The starting design was a helical minibinder of 69 residues, modelled against a bacterial CAAX prenyl protease 2/Lysostaphin resistance protein A-like domain-containing protein. Every structure and binding outcome here was computed, and none was measured.

Target sequence: MSNQGEPAPSLRVALAGVGAAASVWPWVFRGKRGNFWLRMTLASGALALFAVRTRPQLRRETITVKDVEAGIVSAGGLYAIFQVGDRMARRIMPAGAEEIEQIYRFRTLASRPVIAALLVGVIAPSEELFWRGLVQESCARRFGRTAGAIAAAAAYGLVHLGSGNLTLTGAASVAGGYWGGQYALHPRLGPLLVSHILWDIWIFLVQPTPGGQRLA

Starting binder sequence: SKEEKEKKLLLIVLSFAYFYFELYFSFMAKKIEKVLGPGTKESKEQLKRYYENYYPIKSLFIYLIKKVQ

Computed backbone of the complex, before any changes:
Amino acid sequence: MSNQGEPAPSLRVALAGVGAAASVWPWVFRGKRGNFWLRMTLASGALALFAVRTRPQLRRETITVKDVEAGIVSAGGLYAIFQVGDRMARRIMPAGAEEIEQIYRFRTLASRPVIAALLVGVIAPSEELFWRGLVQESCARRFGRTAGAIAAAAAYGLVHLGSGNLTLTGAASVAGGYWGGQYALHPRLGPLLVSHILWDIWIFLVQPTPGGQRLA
Amino acid sequence: SKEEKEKKLLLIVLSFAYFYFELYFSFMAKKIEKVLGPGTKESKEQLKRYYENYYPIKSLFIYLIKKVQ
């Protein structure tokens, strides 16, 4: 049973949002006009606005001290998973090293403080609002908490196929499953917001995996 | 019944996740051959590693789907 007193958000509307994300994700990652960070910020911001308008309760989400503690642990766990995953991707993914380098080359497209500001202020929070706050919650209300997490994680991975980078898509599937599992066990966005923000900053900007360190 | 309805919904979701898994790994197999060349020694070695990871995950999905049924 959901822990909200609000009505269930519309699954049909949430799925329309997934369709919109799937439609724009190729443009975000593979578009030739503008800067990747502009495209990602615009798309992420639009999905967040869509999520908040579909599920207004999201504006009332809070971050407690316990959420920060759980988020730090969560981010650390995912970082550890991705240290292993980088090495595995280099072995089992075709052109895995090249695809990892392509992901980290996005760091060259804006200054580090600008990238950090966008990740913290818009991109990471927007992804959690949309993917967990709207999509997973809508699925959970319809299918139950476990099935909802599975459906949302699969949808998240499917959307990232549009990036054209199978290593990125695999990474998104792992992260989506991780954060989705966390949400299923404790359906609060606070820890996830902290986890996602910290993980993005740390793994992408501060201490990249071995594959990313070649471009630092 | 409620239990039967919940089983049907779980089955739909597992089938969707399995569909995504198959699609992703289909793209992986094709990418291996495209990048390394079909039938080359390098391609065959990489496909061997691919299937070592693919088959256990596939078996898990099939097991879970059958268990729900």

The binder's first helix lay along a mostly hydrophobic, helical surface of the target. Binder residues Leu9, Val13 and Phe16 covered the stretch from target Phe143 to Leu158, while Tyr20, Leu23, Tyr24 and Phe27 gathered around target Leu161 and Leu166. Farther along, binder Met28, Lys31 and Ile32 met a target loop at Pro94, and Gln46 reached over from the second helix to target Ile92.

The first variant, Y20K, replaced a binder tyrosine that rested against target Ala154, Gly157, Leu158 and Leu161 and hydrogen-bonded to Ser173. Judged against the starting design, it conferred greatly diminished predicted binding. The binder could no longer be placed reliably, probably because lysine brought a charge into a greasy site suited to a ring.

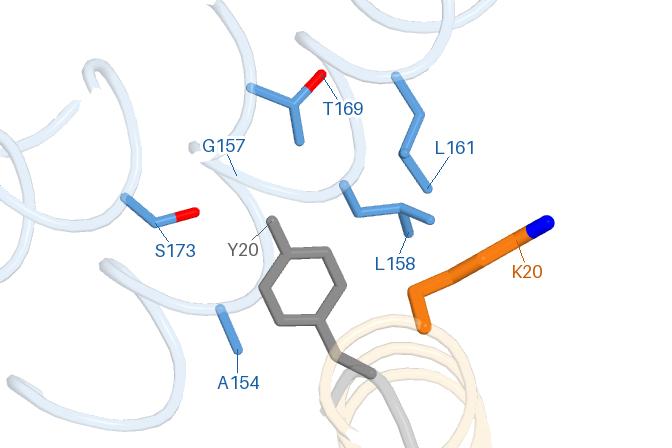
Y20K is shown near target Ala154, Gly157, Leu158, Leu161 and Ser173, with the old side chain gray, the new one orange and target residues blue. The close-ups each come from a single predicted structure, whose polar contacts are dashed; the text follows the consensus of the predictions, so the two can differ.

Y24F removed the hydroxyl from binder Tyr24, which hydrogen-bonded to the backbone of target Leu166 and lay against Leu166, Thr169 and Gly170. Predicted affinity was far lower than for the start, and no dependable bound structure emerged. Since the ring remained, the lost hydrogen bond was the likeliest cause.

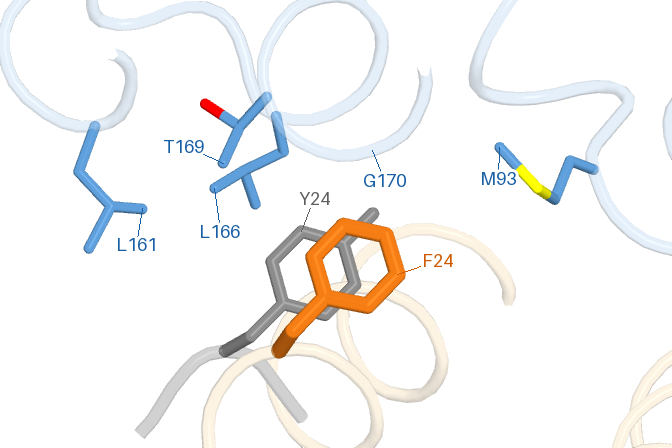
Y24F is shown with target Leu166, Thr169 and Gly170.

F27I/I32W changed binder Phe27, which touched target Leu161 and Leu166, and binder Ile32, which touched target Pro94. Set against the start, this variant was a much weaker binder in the prediction, and its placement was uncertain. Losing the flat ring or crowding the loop with tryptophan could each have been responsible.

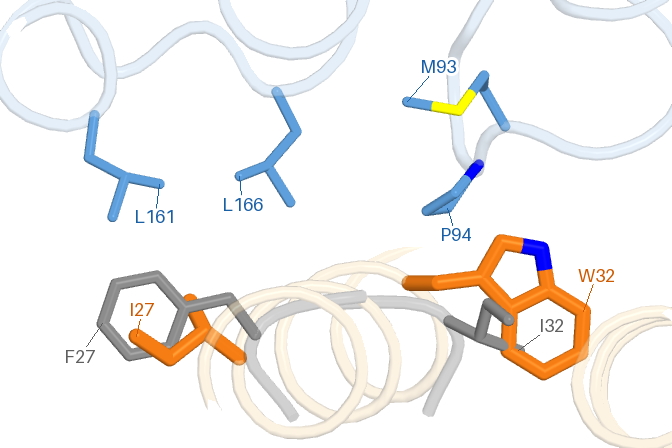
F27I/I32W is laid onto the starting pose beside target Met93, Pro94, Leu161 and Leu166.

On the binder's second helix, Q46E/R49Q altered Gln46, which hydrogen-bonded to the backbone of target Ile92, and Arg49, which had no consistent partner. With these substitutions, modelled affinity fell steeply, and the complex had no reliable arrangement. Both moved the local charge in the negative direction, which may have suited the target's backbone carbonyls poorly, but their effects could not be separated.

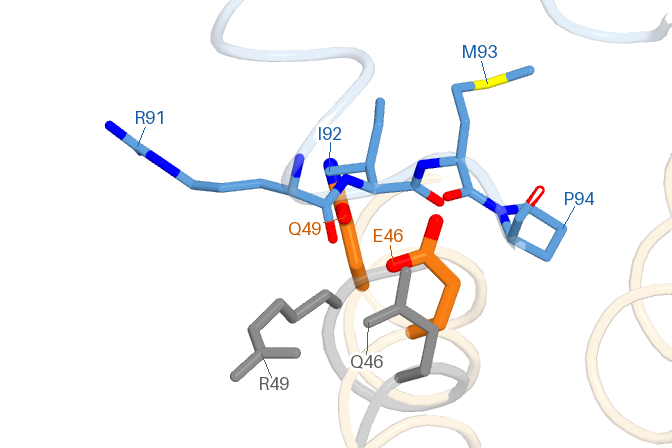
Q46E/R49Q is overlaid on the starting pose near target Arg91, Ile92, Met93 and Pro94.

L10M/K31H changed binder Leu10, which grazed target Ala147, and binder Lys31, which lay across target Pro94 and Leu166 and formed a salt bridge with Glu99. The predicted grip was far looser than before, with no trustworthy pose. Histidine is shorter than lysine and mostly neutral, so a lost salt bridge was plausible, although the methionine may also have mattered.

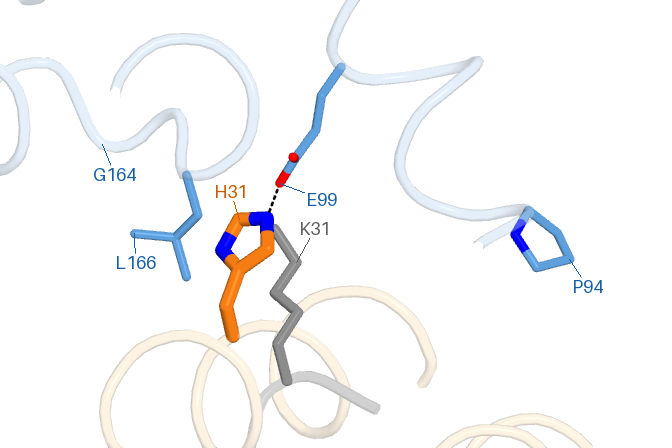
K31H is shown with target Pro94, Glu99, Gly164 and Leu166.

Y24K returned to the binder tyrosine that bonded to the backbone of target Leu166. Versus the start, it was predicted to be much the weaker binder, and its position on the target was unresolved. Lysine can donate hydrogen bonds, but a flexible, charged chain was presumably a poor substitute for a hydroxyl held on a rigid ring.

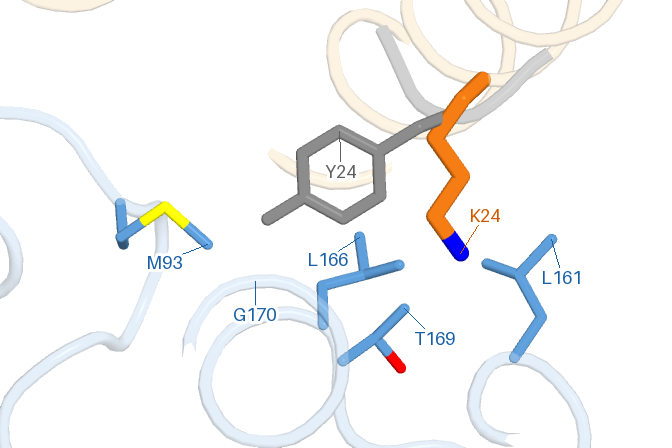
Y24K is placed on the starting pose beside target Leu166, Thr169 and Gly170.

K31I changed only the binder lysine that paired with target Glu99. Judged against the start, it conferred sharply reduced binding in the model and left no convincing complex. Isoleucine offers hydrocarbon but, like histidine, lacks lysine's reach and steady positive charge, which suggested that those features mattered here.

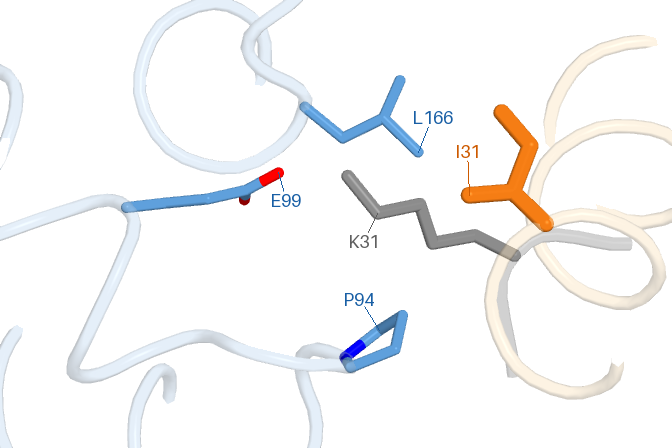
K31I is laid onto the starting pose near target Pro94, Glu99 and Leu166.

A17L/M28I enlarged binder Ala17, which brushed target Ile150 and Ala154, and replaced binder Met28, which nestled among target Met93, Pro94 and Leu166. Computed affinity was far lower, and the new contacts could not be established. Leucine may have been too large for its space, or branched isoleucine may have fitted the loop less well than pliable methionine.

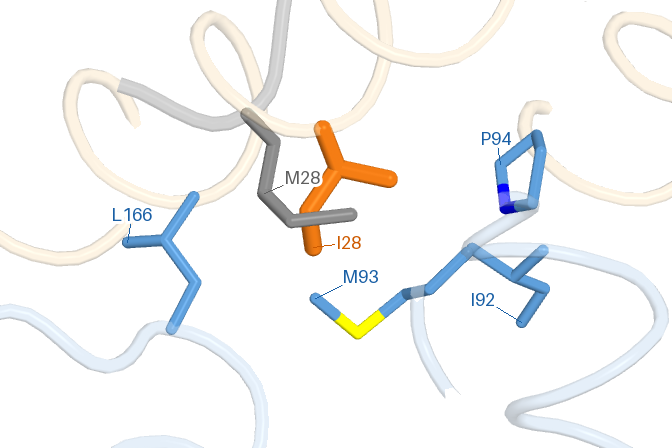
M28I is shown with target Ile92, Met93, Pro94 and Leu166.

Y20F kept the ring of binder Tyr20 and removed the hydroxyl that bonded to target Ser173. Set against the start, it was a far weaker predicted binder, without a settled pose. Together with Y20K, this implied that the site needed both the aromatic ring and its polar tip.

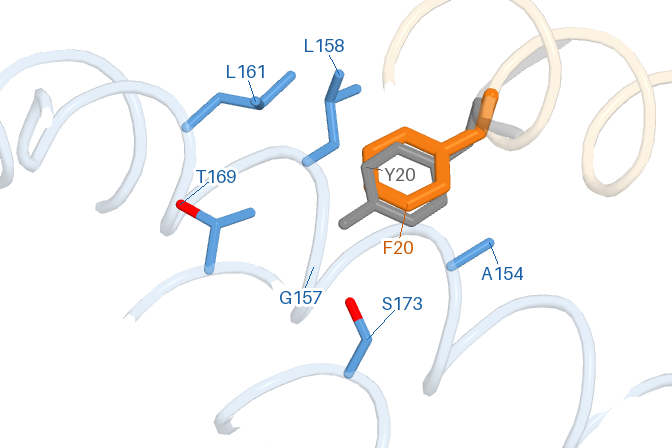
Y20F is overlaid on the starting pose near target Ala154, Gly157, Leu158, Leu161 and Ser173.

A17R/N53Y changed binder Ala17, close to target Ile150 and Ala154, and binder Asn53, which made no lasting contact. With this pair, predicted affinity dropped a long way, and the start remained the best design so far. No binding mode stood out. As with A17L, bulk at position 17 may have held the helix off the target, though neither substitution was tried alone.

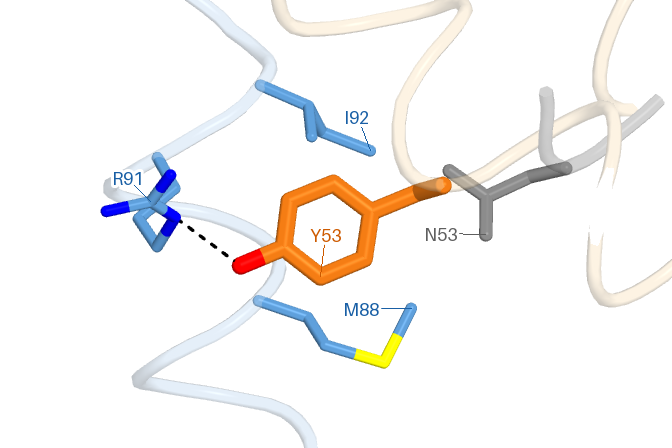
N53Y is shown with target Met88, Arg91 and Ile92.

L9D put an aspartate in place of binder Leu9, which leaned on target Phe143. The modelled grip was far tighter than before, and this became the best design so far. Asp9 still touched Phe143 and added a salt bridge with target Arg142. At the edge of a hydrophobic patch, a complementary charge was apparently worth more than another greasy side chain.

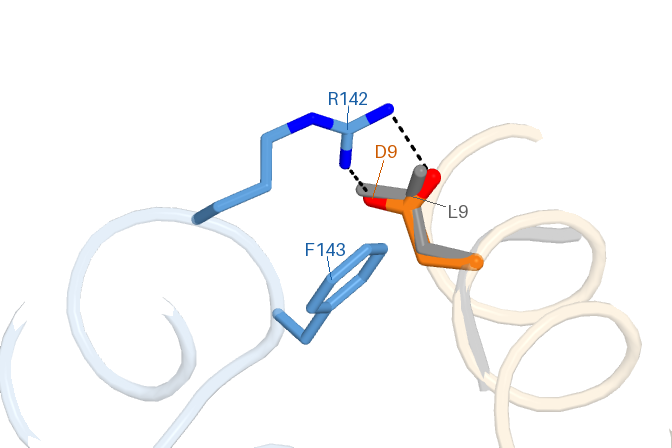
L9D is shown with target Arg142 and Phe143.

With Asp9 in place, F16N replaced the binder ring that covered target Ala151, Ala154, Ala155 and Leu158. Versus the best design so far, the variant was expected to be much the weaker binder, and it could not be positioned with confidence. Alanines leave a shallow, nonpolar surface that a ring can cover and a small, polar asparagine probably could not.

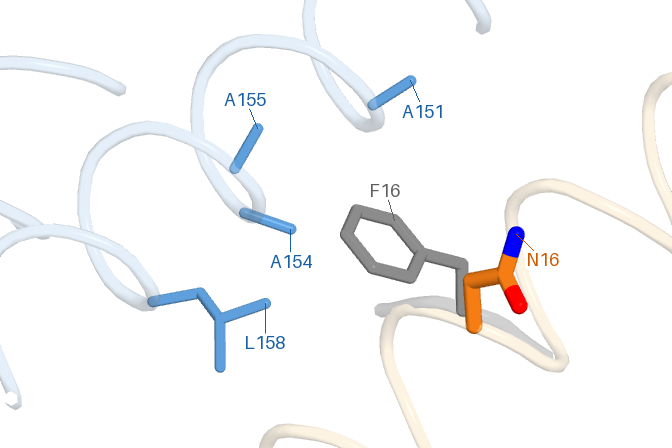
F16N is laid onto the earlier design's pose beside target Ala151, Ala154, Ala155 and Leu158.

L10W enlarged binder Leu10, which only skimmed target Ala147. Judged against the L9D design, it conferred improved predicted binding and was kept. Trp10 lay against target Thr146, Ala147 and Ile150, while binder Ile12 gained contact with target Phe143. The broad indole seemed to reach surface that leucine had left uncovered.

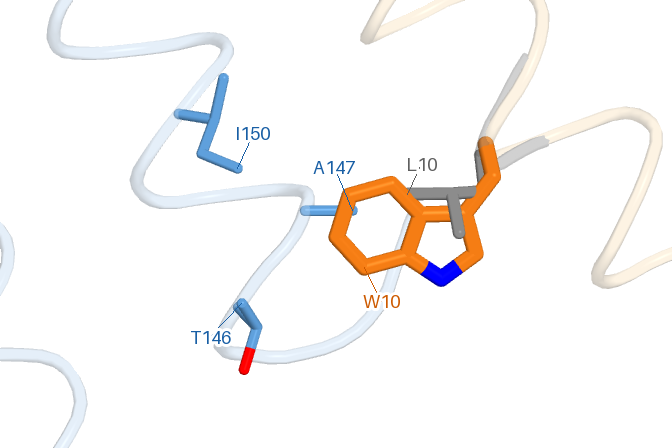
L10W is shown with target Thr146, Ala147 and Ile150.

I12M/F16P changed binder Ile12, now against target Phe143, and binder Phe16, over the target's alanine patch. Predicted affinity was far lower than for the L9D/L10W design. Met12 still met target Phe143, but Pro16 hardly reached target Ala154 and Leu158.

Contacts shifted elsewhere too. Binder Phe19 picked up target Leu158, binder Met28 picked up target Pro94, binder Tyr20 traded target Ala154 for Thr169, and binder Gln46 stopped resting against target Ile92. Proline was the likelier culprit, since it removes the aromatic ring and disrupts helices, but it was not tested alone.

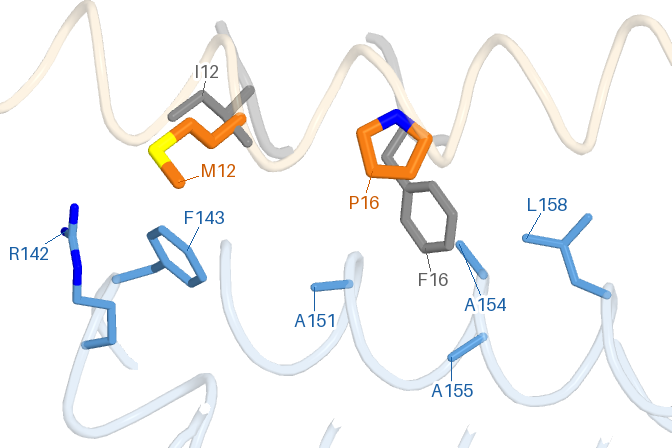
I12M/F16P is shown with target Phe143, Ala151, Ala154, Ala155 and Leu158.

Y20Q/Q46D replaced binder Tyr20, the partner of target Ser173, and binder Gln46, which bonded to the backbone of target Ile92 and touched Ile92 and Pro94. Set against the best design so far, it was a much weaker binder by prediction, with no credible pose. The earlier Tyr20 variants suggested that losing the tyrosine could suffice, though aspartate also lacks glutamine's hydrogen-bond donor.

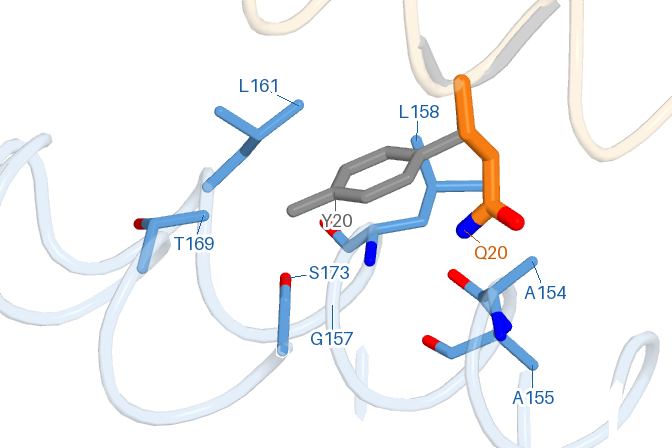
Y20Q is overlaid on the earlier design's pose near target Ala154, Gly157, Leu158, Leu161 and Ser173.

Y50L/N53V changed binder Tyr50, which had no persistent contact, and binder Asn53, which by now lightly touched target Ile92. With this pair, computed affinity rose, and both substitutions were carried forward. Leu50 and Val53 each settled against target Ile92. Binder Met28 gained contact with target Pro94, while binder Gln46 lost its packing against Ile92. Surrounding that isoleucine with aliphatic side chains probably helped, although the gain could not be assigned to either one.

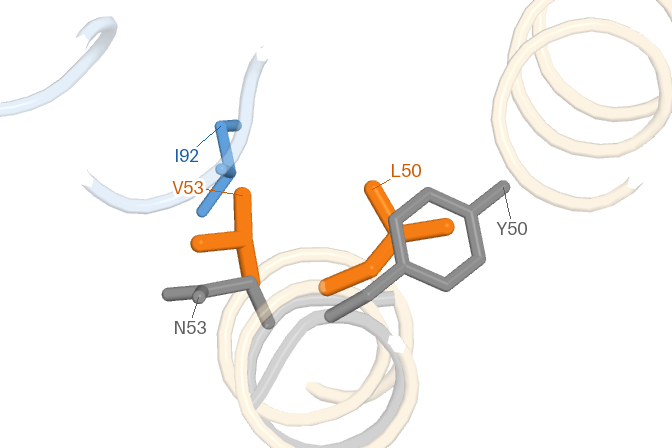
Y50L/N53V is shown with target Ile92.

Q46W replaced the binder glutamine that now hydrogen-bonded to the backbone of target Arg91 and Ile92. The predicted grip was about as tight as before, and the substitution was not kept. Trp46 spread along the target from Arg90 to Pro94, and that proline gained contact with binder Leu36 while losing binder Met28 and Lys31. The new packing may have roughly offset the lost hydrogen bonds and contacts.

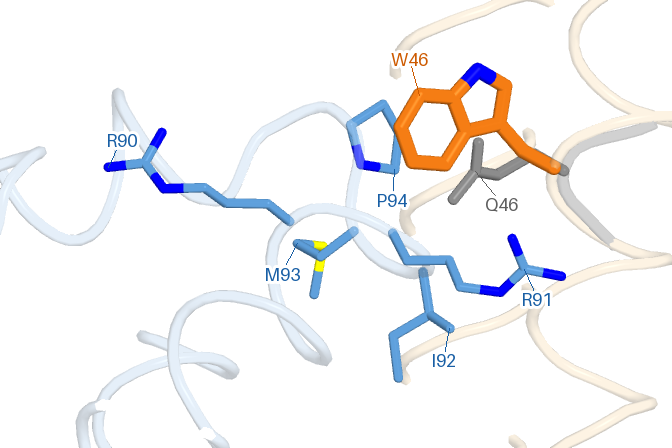
Q46W is shown with target Arg90, Arg91, Ile92, Met93 and Pro94.

The best design overall carried L9D/L10W/Y50L/N53V. It was predicted to bind far better than the start, with a confidently modelled interface.

Final binder sequence: SKEEKEKKDWLIVLSFAYFYFELYFSFMAKKIEKVLGPGTKESKEQLKRLYEVYYPIKSLFIYLIKKVQ

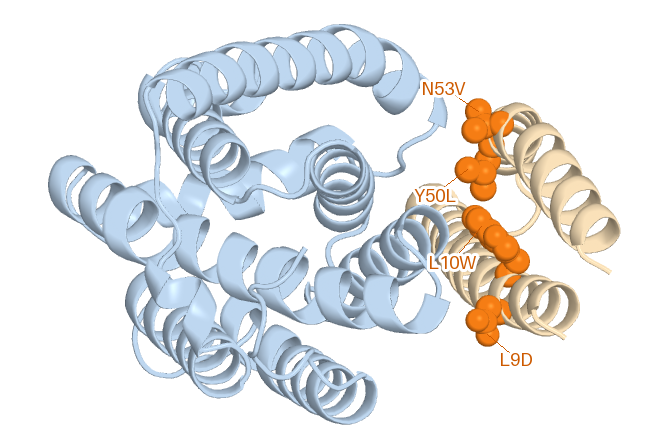
The whole final complex is shown with the target pale blue, the binder pale orange and the side chains that differ from the start as orange spheres.

For this target, the predictions favored a hydrophobic first helix with carefully placed polar groups. Its core was binder Phe16 over the target's alanine patch, with Tyr20 and Tyr24 offering their hydroxyls to target Ser173 and the Leu166 backbone. Complementary charges flanked that core, with binder Asp9 facing target Arg142 and binder Lys31 facing target Glu99. The predictions also favored a large aromatic at binder position 10 and an aliphatic pair at 50 and 53 around target Ile92, while position 46 accepted glutamine or tryptophan.

They argued against replacing either core tyrosine, even with phenylalanine, or giving up the ring at 16 or the positive charge at 31. Bulk at 17, an acid at 46, isoleucine at 27 or 28 and tryptophan at 32 also looked unfavorable, though each was seen only alongside another substitution.